# Fitting a minibinder to a Rhizobacter ATPase

The binder covers a largely nonpolar patch on an ATPase with chaperone activity from Rhizobacter sp. Helices present aromatic rings, leucines and a few charged groups there, beside a loop of glycine and alanine.

The target sequence, possibly a single domain of the protein: MYDHNQLEIPDAFAALYLSPGGNRPTATRAAVTARYEFCEDLANHLGEYARTQLHQFELSEAEVLLRCHAGLAGGAAGVNPGETGWVIHRLAEIEGWVCPELPALT

The starting binder, 91 residues long: SEKEEILKELKEVVKNGDKEGFRKAVIKFTVYQVMNGSIDYELLKDFFSAAASFFSKEEAIEFFKNQFGDALKDDLIKELEEEHKKIRKNQ

Predicted starting complex, target first:
């Protein structure tokens, strides 16, 4: 009963693809699903990098998350501002870290 | 060496026809770029070329749009089309 083979998109991620006012999709469900899978995979793979940064450079968990945030925000990952925030919060959740306040993206 | 490992993995998935492996390699490439703070256009071209083994041109455009969202601007789409064309020409 607890496990389904269906992919469920978290409400917080799906909300990134609603219009201002909150009830018109800005993308097809297939497109949102593909973005979610990409962002989730990205967060999981960043976990390996984040743990390496923590151990190799003796950084705090918060500093590592802020570095990953800056890297994502730089455009190299192809994520928009909303997705960037989501990925970093998801990374923190995966690692069991407290996520710091993230810089605003313009 | 991380770049070399990604390229080796990419060649292996193309050789084996491993479409899911290709998708995973795209994620590893993305993390590599995040770690370096820049887009590696040379490696990106290799990924565009490899996509021709798994997708039609239109499917490859949709795949990379789904992976990179708004970052896949018209200039990169043109590059993707050119790399796809080169591979199909060499049949």
């Amino acid at each position: 009963m607890y496990d389904h083979n269906q992919l469920e998109i978290p409400d917080a991620f799906a909300a990134l693809y609603l219009s201002p006012g909150g009830n018109r999709p800005t993308a097809t469900r297939a497109a949102v699903t593909a973005r979610y899978e990409f962002c989730e995979d990205l967060a999981n793979h960043l976990g390996e990098y984040a743990r390496t940064q923590l151990h190799q450079f003796e950084l705090s968990e918060a500093e590592v998350l802020l570095r990953c945030h800056a890297g994502l925000a730089g455009g190299a990952a192809g994520v928009n501002p909303g997705e960037t925030g989501w990925v970093i919060h998801r990374l923190a959740e995966i690692e069991g870290w407290v996520c710091p306040e993230l810089p605003a993206l313009t | 060496s991380e770049k070399e490992e990604i390229l080796k993995e990419l060649k292996e998935v193309v050789k084996n026809g491993d479409k899911e492996g290709f998708r995973k390699a795209v994620i590893k490439f993305t993390v590599y770029q995040v770690m370096n703070g820049s887009i590696d256009y040379e490696l990106l071209k290799d990924f565009f070329s490899a996509a021709a083994s798994f997708f039609s041109k239109e499917e490859a455009i949709e795949f990379f749009k789904n992976q990179f969202g708004d970052a896949l601007k018209d200039d990169l789409i043109k590059e993707l089309e050119e790399e796809h064309k080169k591979i199909r020409k060499n049949q």

All structures and outcomes here are computed rather than measured, so real binding may differ. Each mutant is made from, and compared with, the best design so far. Residues belong to the binder unless marked as the target's.

## N66I/A71N

Q: What happens with isoleucine at 66 in helix 4 and asparagine at loop position 71?

A: The pair is predicted to boost binding and is carried forward. Ala71 only grazes target Gly78, whereas Asn71 hydrogen-bonds to the backbone of target Gly75. Ile66 keeps a backbone hydrogen bond to target Arg35 but loses contact with target Ala34. The new bond may explain the gain, though neither substitution is tested alone.

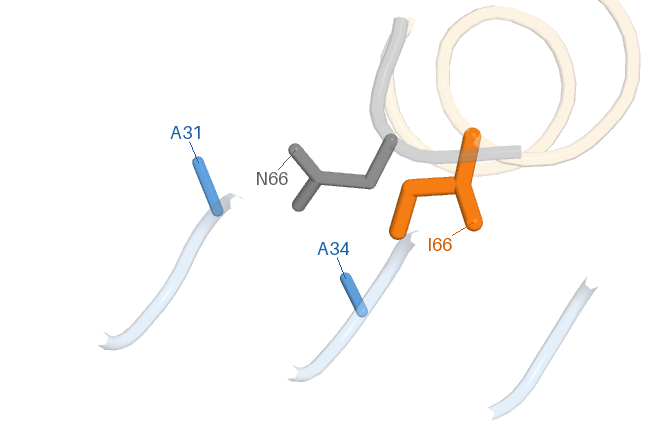
N66I beside target Ala31 and Ala34, with the old side chain gray, the new one orange and target residues blue. Throughout, dashed lines are the polar contacts of just the one model drawn; only those that persist from model to model count as bonds in the text.

## E2N/Q33E/I66F/F68L

Q: What if an acid moves from position 2 to 33, and a phenylalanine from 68 to 66?

A: The modelled interaction hardly changes, so the mutant is set aside. Phe66 rests against target Ala34 and Arg35, but Glu33 loses the hydrogen bond Gln33 makes to the backbone of target Ala76. Gains and losses may cancel.

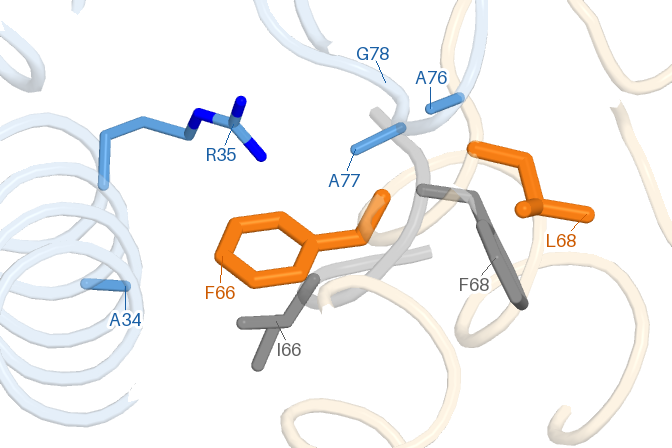
I66F/F68L with target Ala34, Arg35, Ala76, Ala77 and Gly78.

## E2R/M35A/I39V/Q67A

Q: How does reversing a charge in helix 1 while shortening three other side chains fare?

A: The calculation favors it, and all four substitutions stay. Ala35 still reaches target Tyr49, and Ala67 target Phe38, suggesting that long side chains are unnecessary beside these rings. Arg2 has no lasting contact, and Val39 only skims the target loop. Elsewhere, Arg23 gains a salt bridge to target Asp41, and Ile66 meets target Ala34. No single substitution can take the credit.

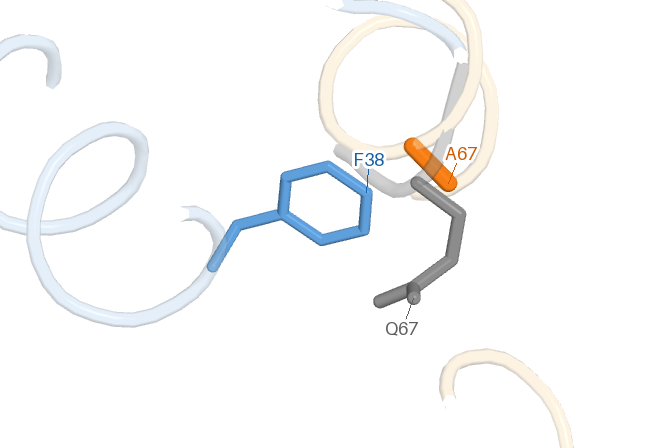
Q67A beside target Phe38.

## I27D

Q: What does aspartate do at position 27 in helix 2?

A: It is predicted to diminish binding sharply, so Ile27 stays. Isoleucine lies against target Phe38, Asp41 and His45, while the mutant cannot be placed reliably. Aspartate probably removes nonpolar packing and brings like charges together.

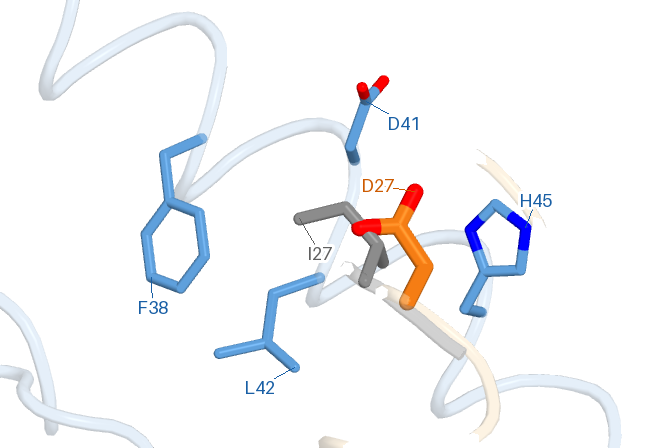
I27D with target Phe38, Asp41, Leu42 and His45.

## I27L/V31L/I66T/A67S

Q: What about two leucines in helix 2 and two hydroxyl groups in helix 4?

A: The predicted effect is strongly negative, and none is kept. Before the change, Ile27 and Val31 span target Phe38, Asp41, His45 and Leu46, while Ile66 and Ala67 meet target Ala34 and Phe38. Afterward, no dependable arrangement emerges. Altered shape, added polarity or both could be responsible.

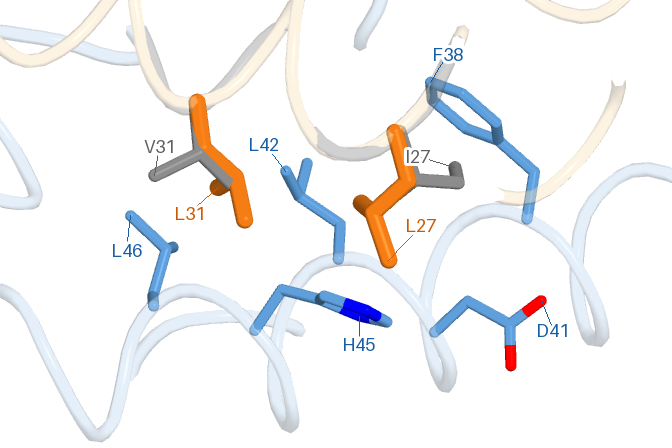
I27L/V31L laid onto the earlier design's pose, with target Phe38, Asp41, Leu42, His45 and Leu46.

## I66D

Q: How does a negative charge fare at 66 in helix 4?

A: The modelled interaction gets weaker, and Ile66 stays. The backbone bond to target Arg35 survives, but contact with target Ala34 goes. This spot seems to prefer a nonpolar side chain despite the nearby arginine.

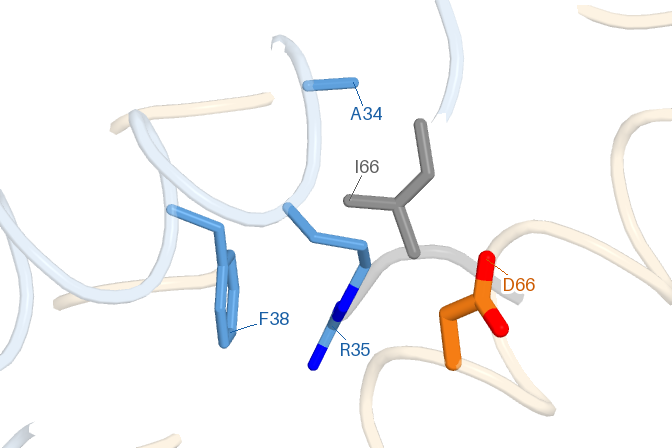
I66D with target Ala34, Arg35 and Phe38.

## I66V

Q: And valine at the same position?

A: The predicted effect is about neutral, leaving isoleucine in place. Valine preserves both the contact with target Ala34 and the backbone bond to target Arg35, so isoleucine's extra carbon appears dispensable.

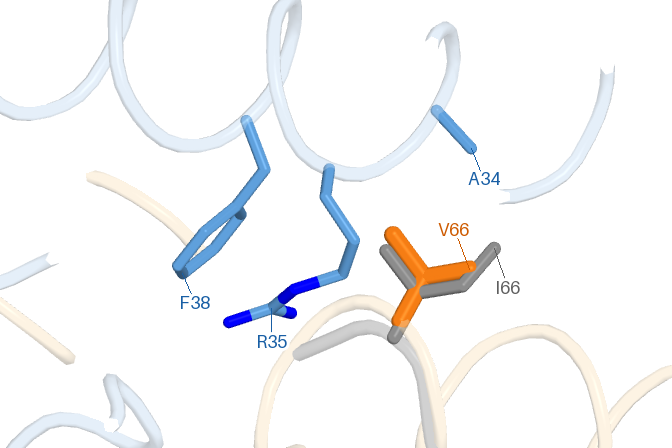
I66V with target Ala34, Arg35 and Phe38.

## Q33I

Q: What follows when a polar glutamine in helix 2 becomes isoleucine?

A: The substitution is computed to be favorable and is adopted. Ile33 gives up the hydrogen bond to target Ala76 but nestles against both that residue and target Ala77. Nearby, Thr30, Val31 and Val34 gain contacts with target Phe38, Tyr49 and Leu46, respectively, although the Arg23 salt bridge goes. Broader nonpolar packing apparently outweighs the polar losses.

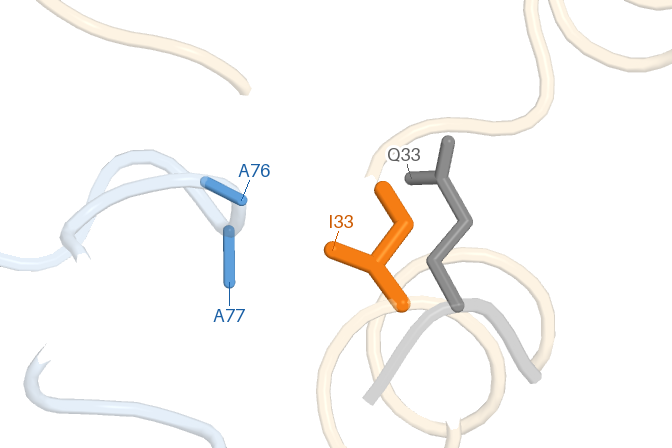
Q33I beside target Ala76 and Ala77.

## G17K/K24N/K89A

Q: What comes of adding a lysine to a loop and removing lysines from helices 2 and 5?

A: The modelled interaction gets stronger, making this the best design so far. None of the old residues holds a steady target contact, and of the new ones only Asn24 brushes target His45. The salt bridge from Arg23 to target Asp41 returns, so the benefit may be indirect, with its source unresolved.

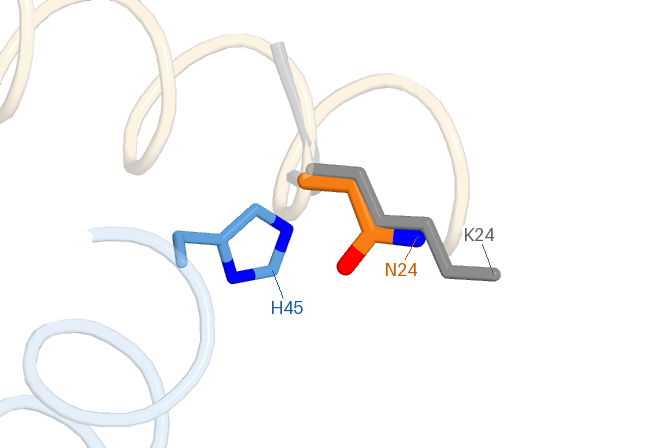
K24N beside target His45.

## V39F

Q: How does an aromatic ring fare at loop position 39?

A: It is heavily disfavored by the calculation, and Val39 remains. Both side chains touch target Ala76, and Ile27 even gains contact with target Leu42. The contacts do not explain the loss, though the ring may be too bulky here.

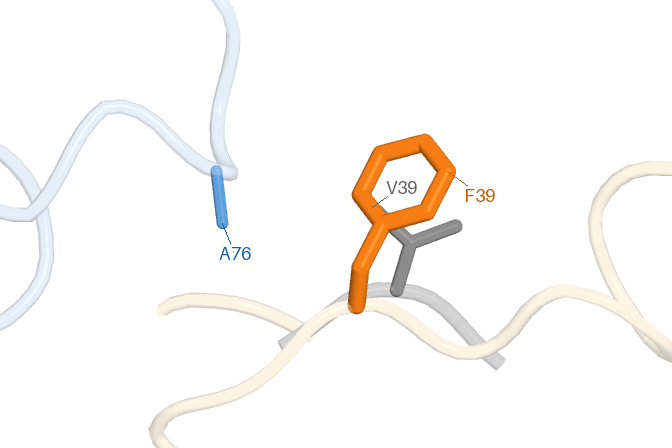
V39F beside target Ala76.

## S49A

Q: What does removing a hydroxyl from helix 3 do?

A: Predicted binding is essentially unchanged, and Ser49 is retained. Neither residue makes lasting contact with the target, which fits the result.

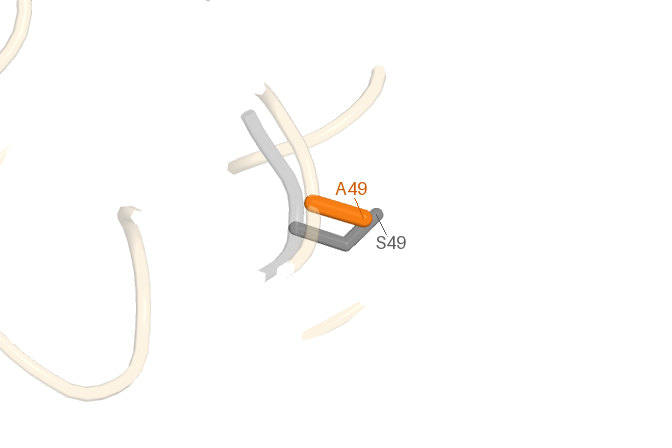
S49A, with no target residue close enough to draw.

## T30A/A67K

Q: What if position 30 in helix 2 shrinks while 67 in helix 4 becomes long and charged?

A: The pair is predicted to diminish binding greatly and is dropped. Thr30 sits against target Phe38 and Leu42, whereas Ala30 meets target Ala77 instead. Lys67 still touches target Phe38 and adds a backbone bond to target Arg35, but the Arg23 salt bridge disappears. Lost packing at 30 is a plausible cause, though lysine may contribute.

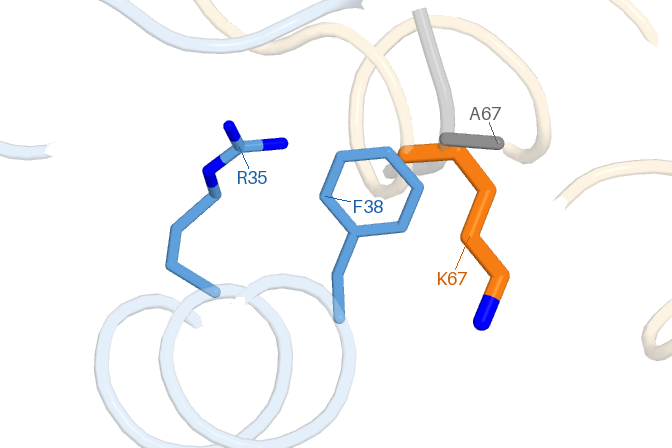
A67K beside target Arg35 and Phe38.

## R2M/T30A/L44F

Q: How does alanine at 30 fare alongside methionine in helix 1 and phenylalanine in helix 3?

A: This mutant is computed to be highly unfavorable and is discarded. Positions 2 and 44 have no steady target contact before or after. Ala30 loses target Phe38 and only grazes target Leu42 and Ala77. Two large losses sharing T30A suggest that threonine fills useful space, although neither isolates it.

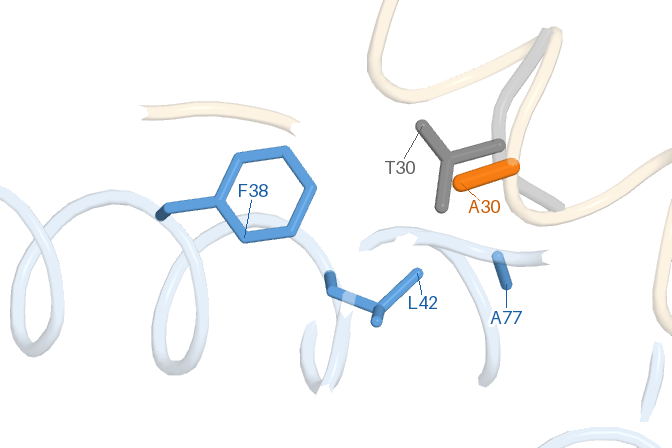
T30A with target Phe38, Leu42 and Ala77.

## K3R/I33A/I77L

Q: What results from trimming position 33 alongside conservative substitutions in helices 1 and 5?

A: The modelled interaction gets much weaker, so nothing carries forward. Ala33 keeps target Ala76 but loses target Ala77, while Thr30 parts from target Phe38 and Val31 from target Tyr49. Binder positions 3 and 77 make no stable target contact, leaving the smaller side chain at 33 the likeliest cause.

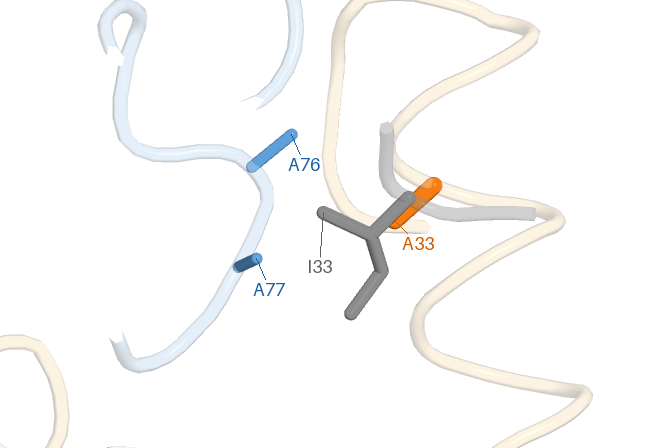
I33A beside target Ala76 and Ala77.

## R2M/V39F/S49G/I66V

Q: What happens when Phe39 is combined with Met2, Val66 and a glycine in helix 3?

A: The predicted effect is negative, and the mutant is left behind. Met2 reaches target Tyr49, Val66 preserves isoleucine's contacts, and Gly49 has no steady target partner. Phe39 only skims target Ala76 and is the main suspect, given its result alone. The contacts do not establish why this loss is milder.

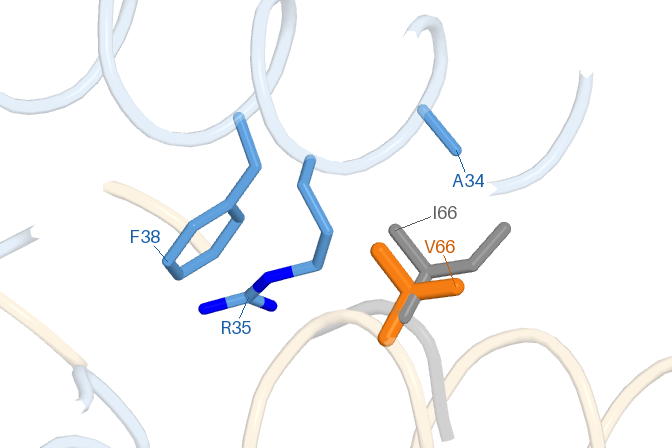
I66V with target Ala34, Arg35 and Phe38.

## R2M

Q: What does methionine at 2 in helix 1 do by itself?

A: The calculation shows no clear preference, so Arg2 stays. Methionine leans on target Tyr49, where arginine has no lasting contact. An added contact does not necessarily boost predicted binding.

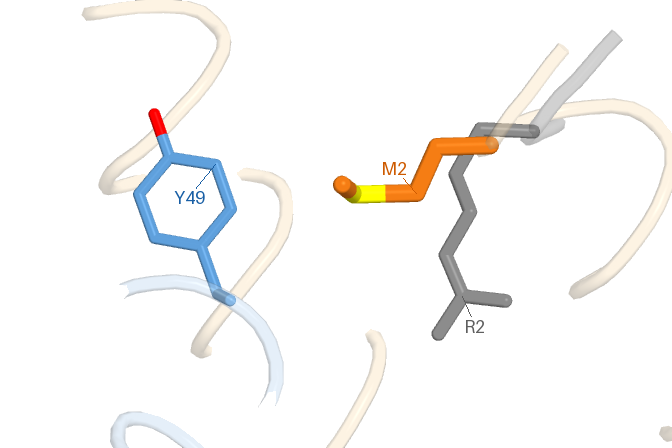
R2M beside target Tyr49.

## V31M/A35M/I66M

Q: How do three flexible methionines fare across helices 2 and 4?

A: They are strongly disfavored by the calculation and are not adopted. Val31 fits against target His45, Leu46 and Tyr49, Ala35 against target Tyr49, and Ile66 against target Ala34, but the mutant has no trustworthy placement. Since earlier designs accommodate Met35, crowding at 31 is a reasonable but unproven explanation.

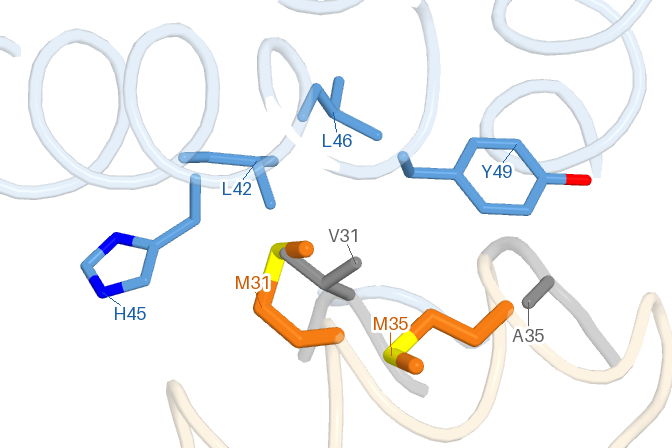
V31M/A35M with target Leu42, His45, Leu46 and Tyr49.

## E2R/G17K/K24N/Q33I/M35A/I39V/N66I/Q67A/A71N/K89A

These accumulated substitutions give the best design overall. Its modelled interaction is far stronger than the starting binder's, and its interface is predicted with confidence.

Its sequence: SRKEEILKELKEVVKNKDKEGFRNAVIKFTVYIVANGSVDYELLKDFFSAAASFFSKEEAIEFFKIAFGDNLKDDLIKELEEEHKKIRANQ

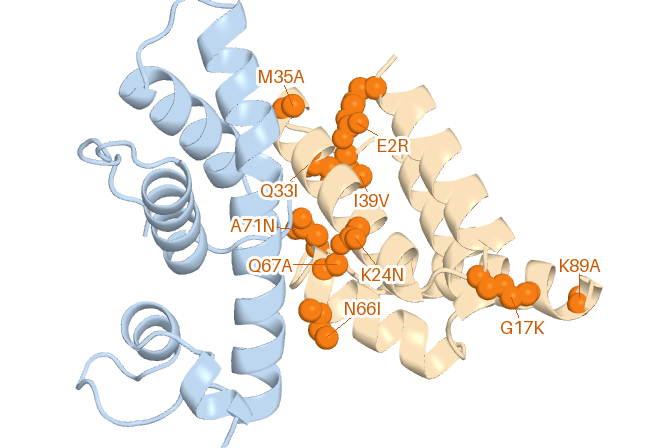
The whole final complex, with the target pale blue, the binder pale orange and side chains that differ from the start as orange spheres.

## What this target wants

The predictions favor a closely fitted, mostly nonpolar face on helix 2. Branched Ile27, Thr30 and Val31 cover the target's helical surface from Phe38 to Tyr49, Val34 meets target Leu46, Gly71 and Leu72, and Ile33 covers the alanines of the target loop. Alanine appears sufficient at 35 and 67, and either isoleucine or valine serves at 66.

Around this face, the favored design pairs Arg23 with target Asp41 and uses Asn71 to hydrogen-bond to the backbone of target Gly75 and Ala76.

The calculations argue against aspartate at 27 or 66 and phenylalanine at 39. With less certainty, because the substitutions come in groups, they also discourage shrinking 30 or 33 to alanine and enlarging Val31.